Researcher: The target is a bacterial UPF0033 domain-containing protein, with this sequence: MILTRPLPADESLDTRGLYCPLPVVKTAERMKELQDGTLLEVLSDDAGIEADLPAWCAGFGHEYLGSFRDGGQWRLYVRKKMVD

The starting binder is a nanobody: QVQLVESGGGPVEAGGSLRLSCAASGRTSDIYAMAWFRQAPGKEREFLSVLTWDTDTTSIADSVKGRFTMSRDPAKITVYLQMNGLKPEDTAVYYCAAAGSFLSLIRHLLGENVDWGQGTQVTVSS

Predicted starting complex, target first:
């Protein structure tokens, strides 16, 4: 889903300069440190991130809220799974 | 199932070069990506490089960028890791992995659900 505005995220992770699959790996590593329900903004300039991050969220049970195109880069929003 | 055999390790002097090989056999038609990792004594397993098979594209970890290059032989399901300018800190067991999907690749890169083989030992003397 393409957003018309950035979301008010709790945390932000900068993965710009990395490309597939590293932005997703970094996001997954950061997610291990976050509390359930935390909204994470992921910054990326990887051409594949728009497909990769939602796919990872679906596979790992996290919520993908959408992405905002900010110039030549993406700001993507994911929410850590509510466990149990 | 896919079987992986790593080879090409051994002792080498600092500044030297080695080429590691990883040959895949068995049910290889479903390979999405292949990757190299290493684990030094007392350290966590470290991602080095990944190659996405159908696009022949690679990603290299920053720690070895400029020194290591990953490639493939498309006639055989085999990938290589060319290691140049070797340093004593490159001493480790080097492991190959294959992934059948994007999610499986991510699991491998996070250290999950992987049965590691014996690997190939690289020892760089100072």
């Amino acid at each position: 889903m393409i957003l018309t505005r950035p979301l008010p995220a709790d945390e932000s992770l900068d993965t710009r300069g990395l490309y597939c699959p590293l932005p997703v790996v970094k996001t997954a590593e950061r997610m291990k440190e976050l509390q359930d329900g935390t909204l994470l903004e992921v910054l990326s300039d990887d051409a594949g991130i728009e497909a990769d991050l939602p796919a990872w969220c679906a596979g790992f049970g996290h919520e993908y809220l959408g992405s905002f195109r900010d110039g030549g880069q993406w700001r993507l929003y994911v929410r850590k799974k509510m466990v149990d | 199932q896919v079987q992986l055999v790593e080879s090409g390790g051994g002792p080498v002097e600092a500044g030297g070069s080695l080429r590691l090989s990883c040959a895949a056999s068995g049910r290889t038609s479903d390979i999405y990506a292949m990757a190299w990792f290493r684990q030094a004594p007392g350290k966590e397993r470290e991602f080095l490089s990944v190659l996405t098979w159908d696009t022949d594209t690679t990603s290299i970890a920053d720690s070895v960028k400029g020194r290591f290059t990953m490639s493939r032989d498309p006639a055989k399901i085999t990938v290589y890791l060319q290691m140049n300018g070797l340093k004593p800190e490159d001493t480790a067991v080097y492991y190959c992995a294959a992934a059948g999907s994007f999610l499986s690749l991510i699991r491998h890169l996070l250290g999950e659900n992987v049965d590691w083989g014996q690997g190939t030992q690289v020892t760089v003397s100072s």

Modeller: All structures and outcomes here are computed predictions, not assay measurements.

Researcher: Numbering each chain sequentially, take H108V in the binder's CDR3, where His108 has no steady target contact. Does it raise binding?

Modeller: It does in the prediction, so this variant becomes the parent. Val108 makes no steady contact either, but the binder's Leu103 now reaches the target's Trp56, Leu110 reaches Glu29, and Glu112 forms a salt bridge with Lys32. The effect is probably indirect, through how the loop sits.

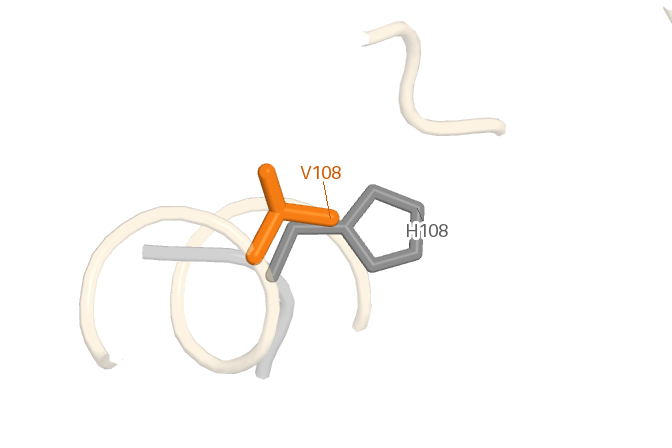
H108V, with no target residue near enough to draw; close-ups show old side chains in gray, new ones in orange and target residues in blue. Dashes in these pictures mark polar contacts in a single prediction; the description keeps to bonds found in a majority of the models.

Researcher: Phe102 in CDR3 lies against the target's Val24, Asp52 and Trp56. How does F102Y alter the interaction?

Modeller: The predicted interaction is diminished. Tyr102 keeps Val24 and Asp52 but loses Trp56. The added hydroxyl may shift the ring within this largely hydrophobic site.

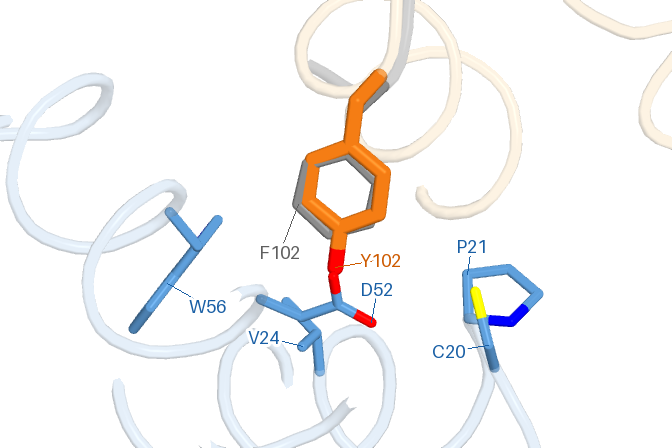
F102Y beside the target's Pro21, Val24, Asp52 and Trp56.

Researcher: Imagine the parent with F102I and L110S. Besides that ring, this replaces a CDR3 leucine touching the target's helical Ala28 and Glu29. How would affinity compare?

Modeller: Predicted affinity is much lower, and the binder has no reliable placement. Losing an aromatic ring and a hydrophobic side chain could each hurt, but their shares can't be separated.

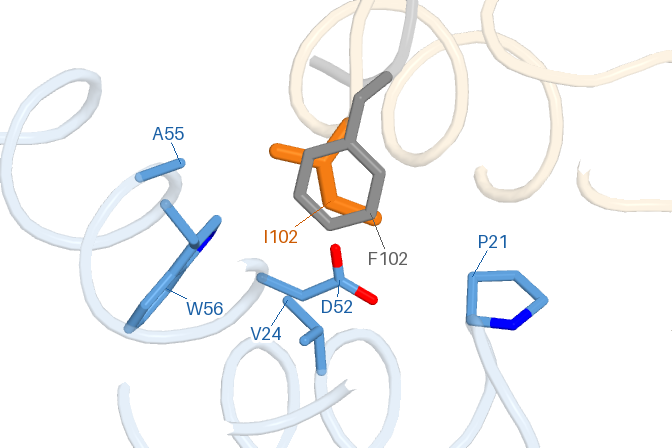
F102I with the target's Val24, Asp52, Ala55 and Trp56.

Researcher: Leu109 in CDR3 rests on the target's Pro21 and Val25. Would swapping to L109Y improve our hit?

Modeller: No, it is a large predicted setback, leaving the binding geometry uncertain. This small nonpolar patch probably suits leucine's shape better than a long ring with a polar tip.

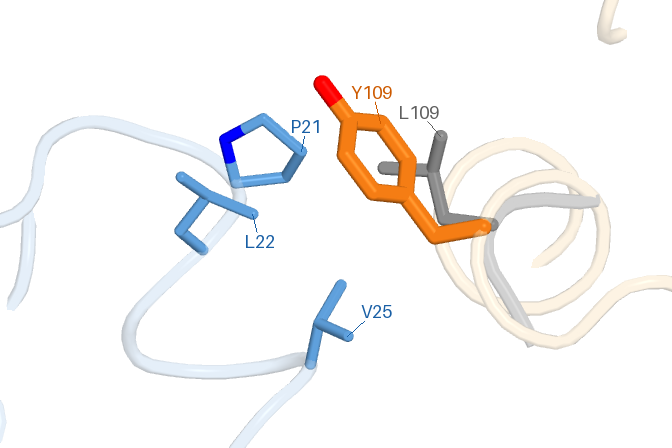
L109Y near the target's Pro21, Leu22 and Val25.

Researcher: Judge F102L with L110Y, changing the residues that meet the target's Val24, Asp52 and Trp56, and its Ala28 and Glu29. Does binding drop?

Modeller: Yes, predicted binding drops sharply, with no dependable model of the complex. Leucine may underfill the first site and tyrosine may crowd the second, though the pair can't show which matters.

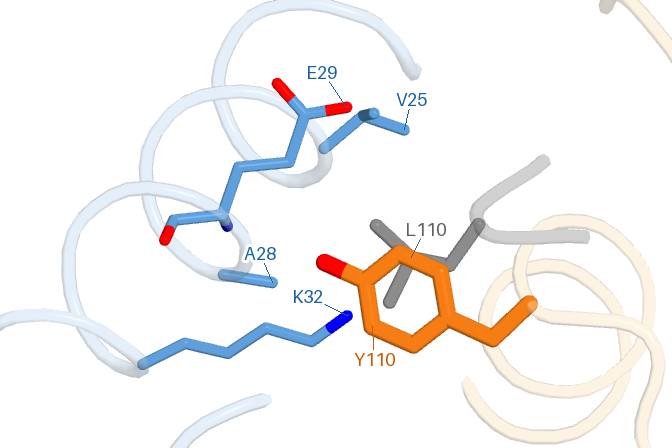
L110Y alongside the target's Val25, Ala28, Glu29 and Lys32.

Researcher: Now F102Y comes with L105I. Phe102 has those same partners, and Leu105 in CDR3 touches the target's Pro21. Does this raise binding?

Modeller: It doesn't; it lowers predicted binding. Tyr102 picks up Pro21 but again misses Trp56, Ile105 has no steady contact, and the binder's Ile106 also loses Trp56. F102Y was already unfavorable alone, so the cost of L105I is unclear.

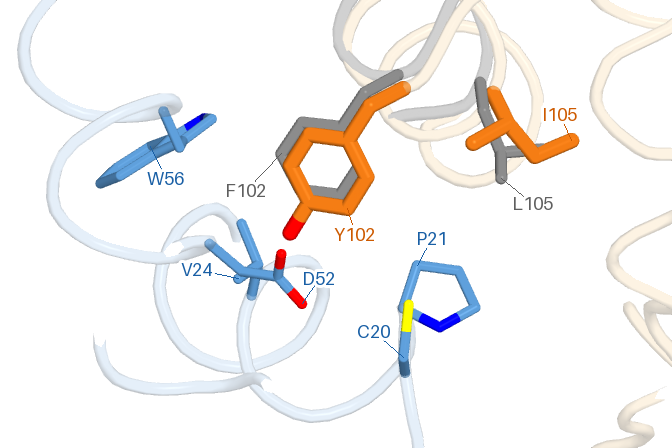
F102Y and L105I with the target's Pro21, Val24, Asp52 and Trp56.

Researcher: Ser59 in CDR2 hydrogen-bonds to the target's backbone at Tyr19 and Cys20 and touches its Leu22, while Leu110 meets Ala28 and Glu29. How do S59R and L110P together alter the interaction?

Modeller: It is greatly diminished in the prediction, and no convincing bound arrangement emerges. Arginine may be too bulky so close to the target's loop, and proline could distort CDR3. Either might be responsible.

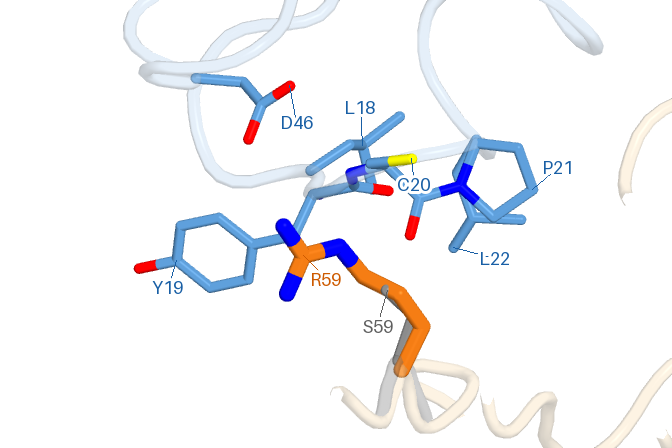
S59R, laid onto the parent's pose, near the target's Tyr19, Cys20, Pro21 and Leu22.

Researcher: Imagine only F102L, replacing the ring against the target's Val24, Asp52 and Trp56. How would affinity compare?

Modeller: Expected affinity is far below the parent's, again without a trustworthy pose. Leucine is hydrophobic too, so the site seems to need the broad, flat ring. This mutation could by itself account for the result of its pairing with L110Y.

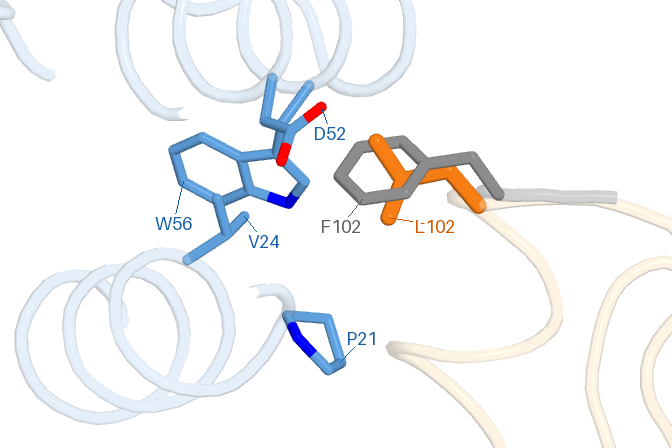
F102L facing the target's Pro21, Val24, Asp52 and Trp56.

Researcher: Next come L103P, L105M and L110I in CDR3. Leu103 covers the target's Trp56, Gly59 and Phe60, Leu105 touches Pro21, and Leu110 meets Ala28 and Glu29. Would this swap improve our hit?

Modeller: No, it is a predicted setback. Pro103 loses Trp56, Met105 keeps Pro21, and Ile110 keeps Ala28 while trading Glu29 for a backbone hydrogen bond to Lys32. Reduced packing may outweigh that bond, but no single mutation can be blamed.

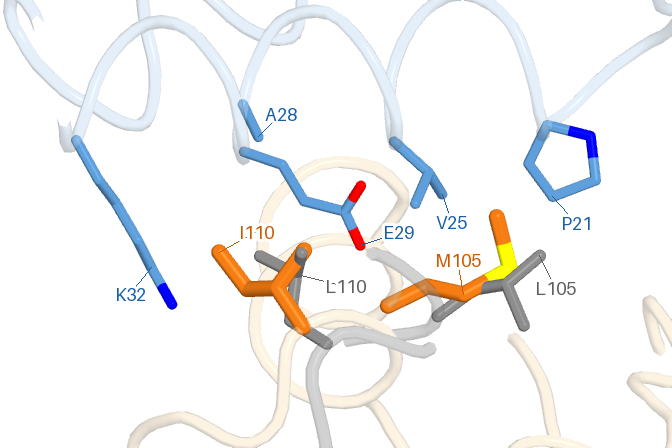
L110I and L105M with the target's Pro21, Val25, Ala28, Glu29 and Lys32.

Researcher: Judge D30G, S59P and G111Q together. Asp30 in CDR1 and Gly111 in CDR3 lack steady contacts, while Ser59 bonds to the target's loop backbone and touches Leu22. Does binding drop?

Modeller: No, predicted binding climbs, and all three enter the new parent. Pro59 gives up the hydrogen bonds and nestles against Tyr19 and Leu22, while Gly30 and Gln111 make no steady contact. Proline's rigid, nonpolar ring plausibly suits that loop, though the gain belongs to the trio.

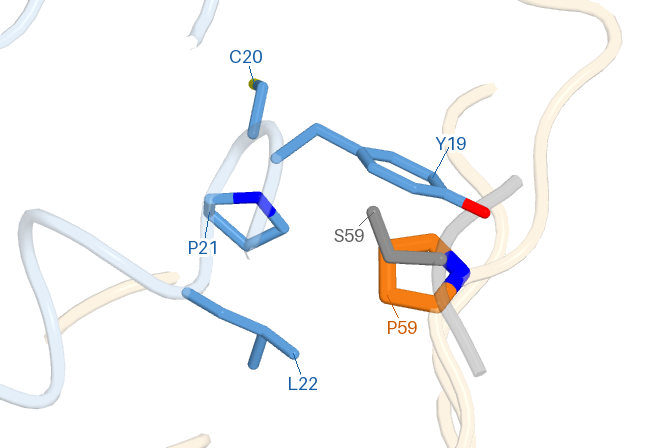
S59P beside the target's Tyr19, Cys20, Pro21 and Leu22.

Researcher: Ala33 in CDR1 has no steady contact, and Thr57 in CDR2 only grazes the target's Tyr19. Does A33G with T57R raise binding?

Modeller: It does in the model, and both are carried forward. Arg57 lies along Tyr19 and forms a salt bridge with the target's Asp46, while Gly33 stays out of contact. The binder's Phe102 gains packing against Ala55 and Trp56, and Leu105 lets go of Pro21. Arginine's reach and charge offer a likely explanation, but A33G may contribute.

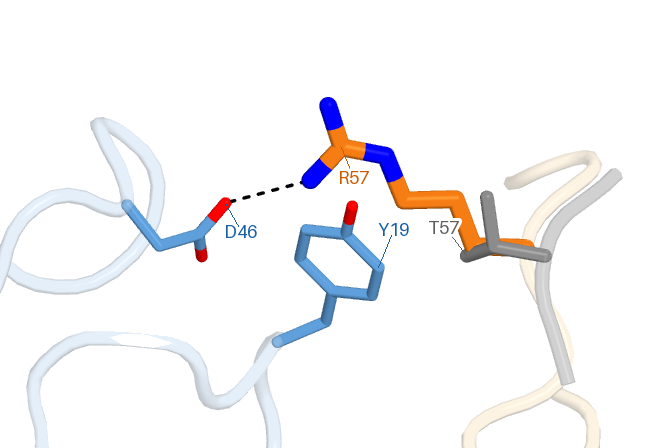
T57R with the target's Tyr19 and Asp46.

Researcher: Glu112 in CDR3 has that salt bridge to the target's Lys32. How does E112N alter the interaction?

Modeller: The modelled interaction is weakened. Asn112 makes no steady contact. Being shorter and neutral, it can't pair charges with the lysine, which suggests the bridge is useful.

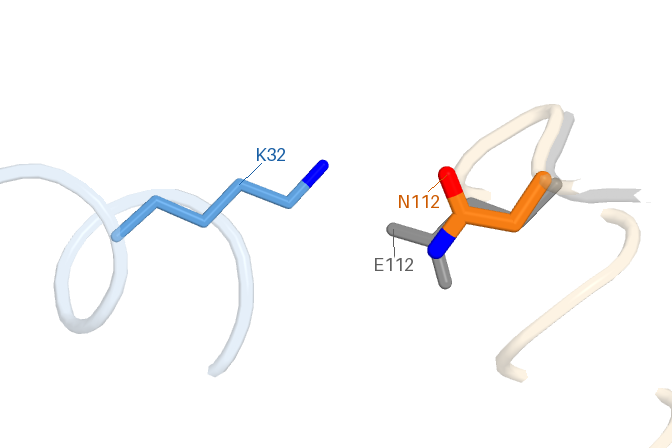
E112N near the target's Lys32.

Researcher: Imagine P59A with L103N. Pro59 touches the target's Tyr19 and Leu22, and Leu103 covers Trp56, Gly59 and Phe60. How would affinity compare?

Modeller: Predicted affinity is lower than the parent's. Ala59 keeps only Leu22, and Asn103 only Phe60. The binder's Arg57 loses Tyr19, and Phe102 exchanges Ala55 for Pro21. Both mutations remove nonpolar surface, so either could loosen the fit.

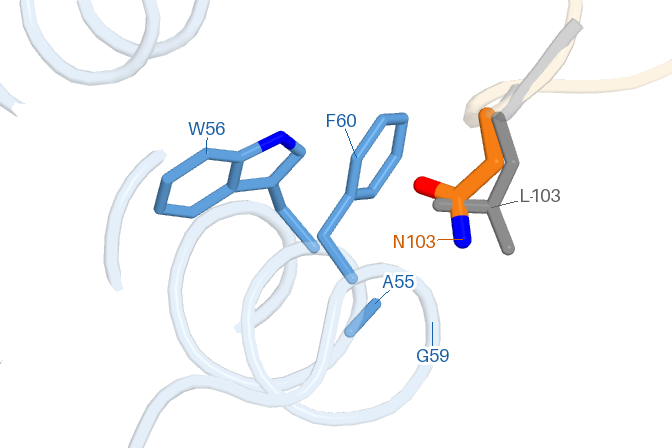
L103N against the target's Ala55, Trp56, Gly59 and Phe60.

Researcher: In this parent, Leu109 touches just the target's Val25. Would swapping to L109T improve our hit?

Modeller: No, the prediction is a major setback. Thr109 still touches Val25, and the binder's Leu105 and Ile106 gain Pro21 while Leu110 gains Val25. However, Arg57 loses its bridge to Asp46, and Phe102 loses Ala55 and Trp56. The smaller, more polar residue may let the interface shift. Given L109Y too, leucine's size and nonpolar character both seem to matter.

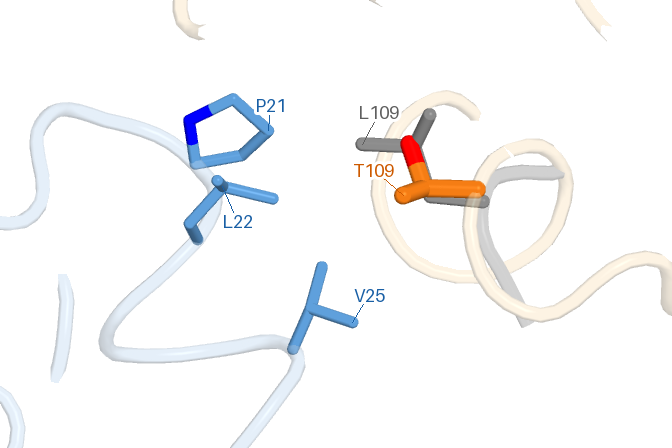
L109T near the target's Pro21, Leu22 and Val25.

Researcher: Judge F102L, L103I and R107G, all in CDR3. Phe102 contacts the target's Val24, Asp52, Ala55 and Trp56, Leu103 covers Trp56, Gly59 and Phe60, and Arg107 leans on Phe60. Does binding drop?

Modeller: Yes, predicted binding falls steeply. Leu102 retains only Asp52, Gly107 has no steady contact, and the binder's Leu110 loses Ala28. Ile103 keeps all three partners. F102L was very costly alone in an earlier parent, making it the leading suspect.

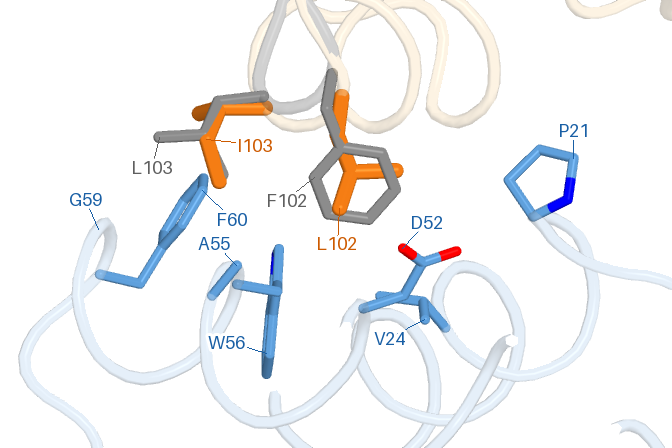
F102L and L103I with the target's Val24, Asp52, Ala55, Trp56, Gly59 and Phe60.

Researcher: Phe102's four partners include the target's acidic Asp52. Does F102R raise binding?

Modeller: It doesn't; it lowers predicted binding greatly. Arg102 does form a salt bridge with Asp52, but abandons Val24, Ala55 and Trp56. The binder's Val50 loses Pro21, Pro59 loses Tyr19 and Leu103 loses Gly59, though Leu110 gains Val25. A charge pair apparently can't replace the ring's hydrophobic packing.

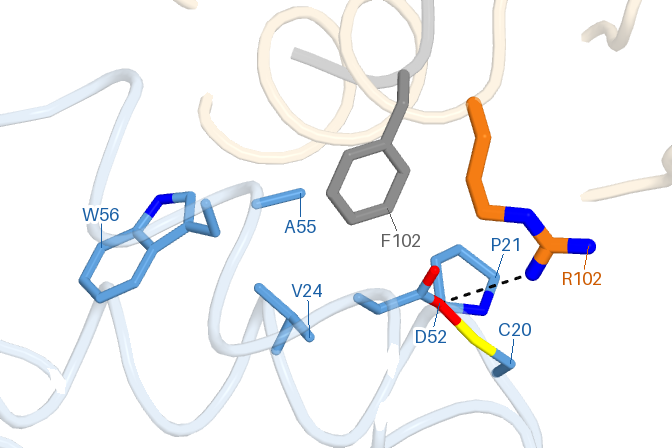
F102R among the target's Val24, Asp52, Ala55 and Trp56.

Researcher: Val50 in CDR2 sits against the target's Pro21. How does V50L alter the interaction?

Modeller: The computed interaction is diminished. Leu50 still touches Pro21, and the binder's Ile106 and Leu110 gain Pro21 and Val25 respectively. The contacts don't explain the decline.

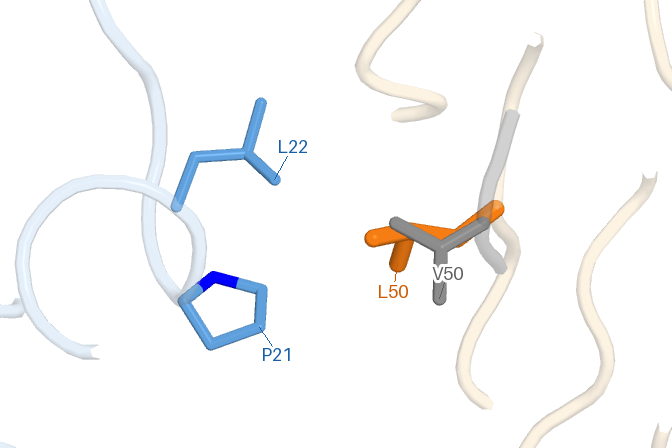
V50L beside the target's Pro21 and Leu22.

Researcher: Ile106 in CDR3 contacts the target's Val24 and Trp56. Imagine the parent with only I106R. How would affinity compare?

Modeller: Predicted affinity is far lower, and the binder can't be placed with confidence. Arginine probably forces a charge into a hydrophobic site that isoleucine fits well.

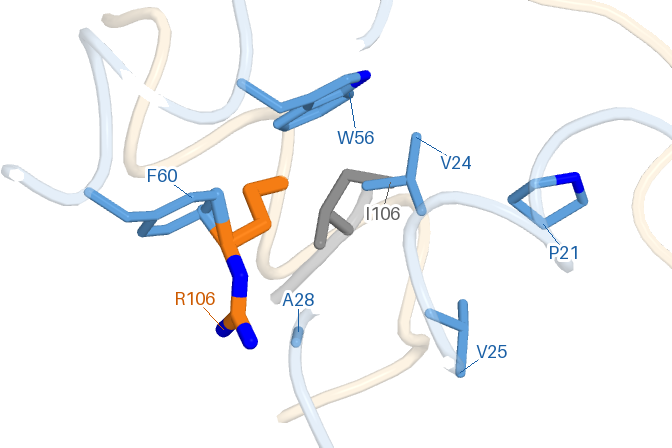
I106R with the target's Val24, Val25, Ala28, Trp56 and Phe60.

Researcher: Which design comes out best overall?

Modeller: The one carrying D30G, A33G, T57R, S59P, H108V and G111Q. Its modelled interface is confident, and its predicted binding is far better than the starting nanobody's. Its sequence is: QVQLVESGGGPVEAGGSLRLSCAASGRTSGIYGMAWFRQAPGKEREFLSVLTWDTDRTPIADSVKGRFTMSRDPAKITVYLQMNGLKPEDTAVYYCAAAGSFLSLIRVLLQENVDWGQGTQVTVSS

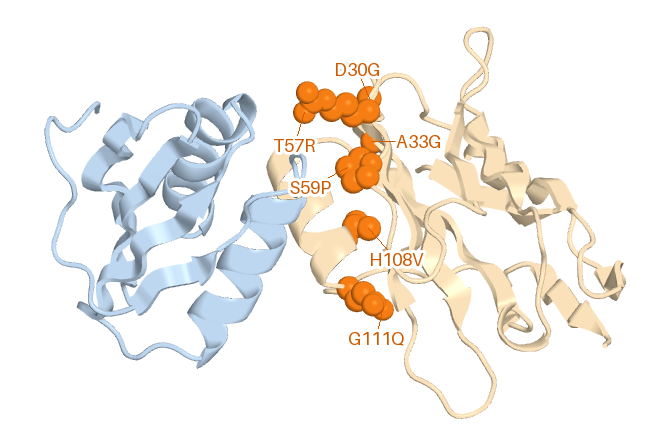
The final complex, with the target in pale blue, the binder in pale orange and side chains that differ from the start as orange spheres.

Researcher: What does this target want from a binder?

Modeller: The predictions favor hydrophobic CDR3 side chains fitted to the target's helices. The binder needs phenylalanine at 102 against Val24, Asp52, Ala55 and Trp56, isoleucine at 106 against Val24 and Trp56, and leucine at 109 against Val25. Leu103 over Trp56, Gly59 and Phe60, Arg107 on Phe60 and Leu110 on Ala28 extend that surface, although they were only changed in combinations.

Around the target's loop, the favored design places framework Phe47 against Leu22, compact Val50 against Pro21, and Pro59 against Tyr19 and Leu22. It also has two charge pairs: the binder's Arg57 with Asp46, and its Glu112 with Lys32. Positions without direct contact can matter too, as Val108 suggests.

The predictions argue against replacing the ring at 102 with an aliphatic or charged side chain, or even adding a hydroxyl. They also disfavor tyrosine or threonine at 109, leucine at 50, losing the acid at 112, and putting a charge into the hydrophobic site at 106.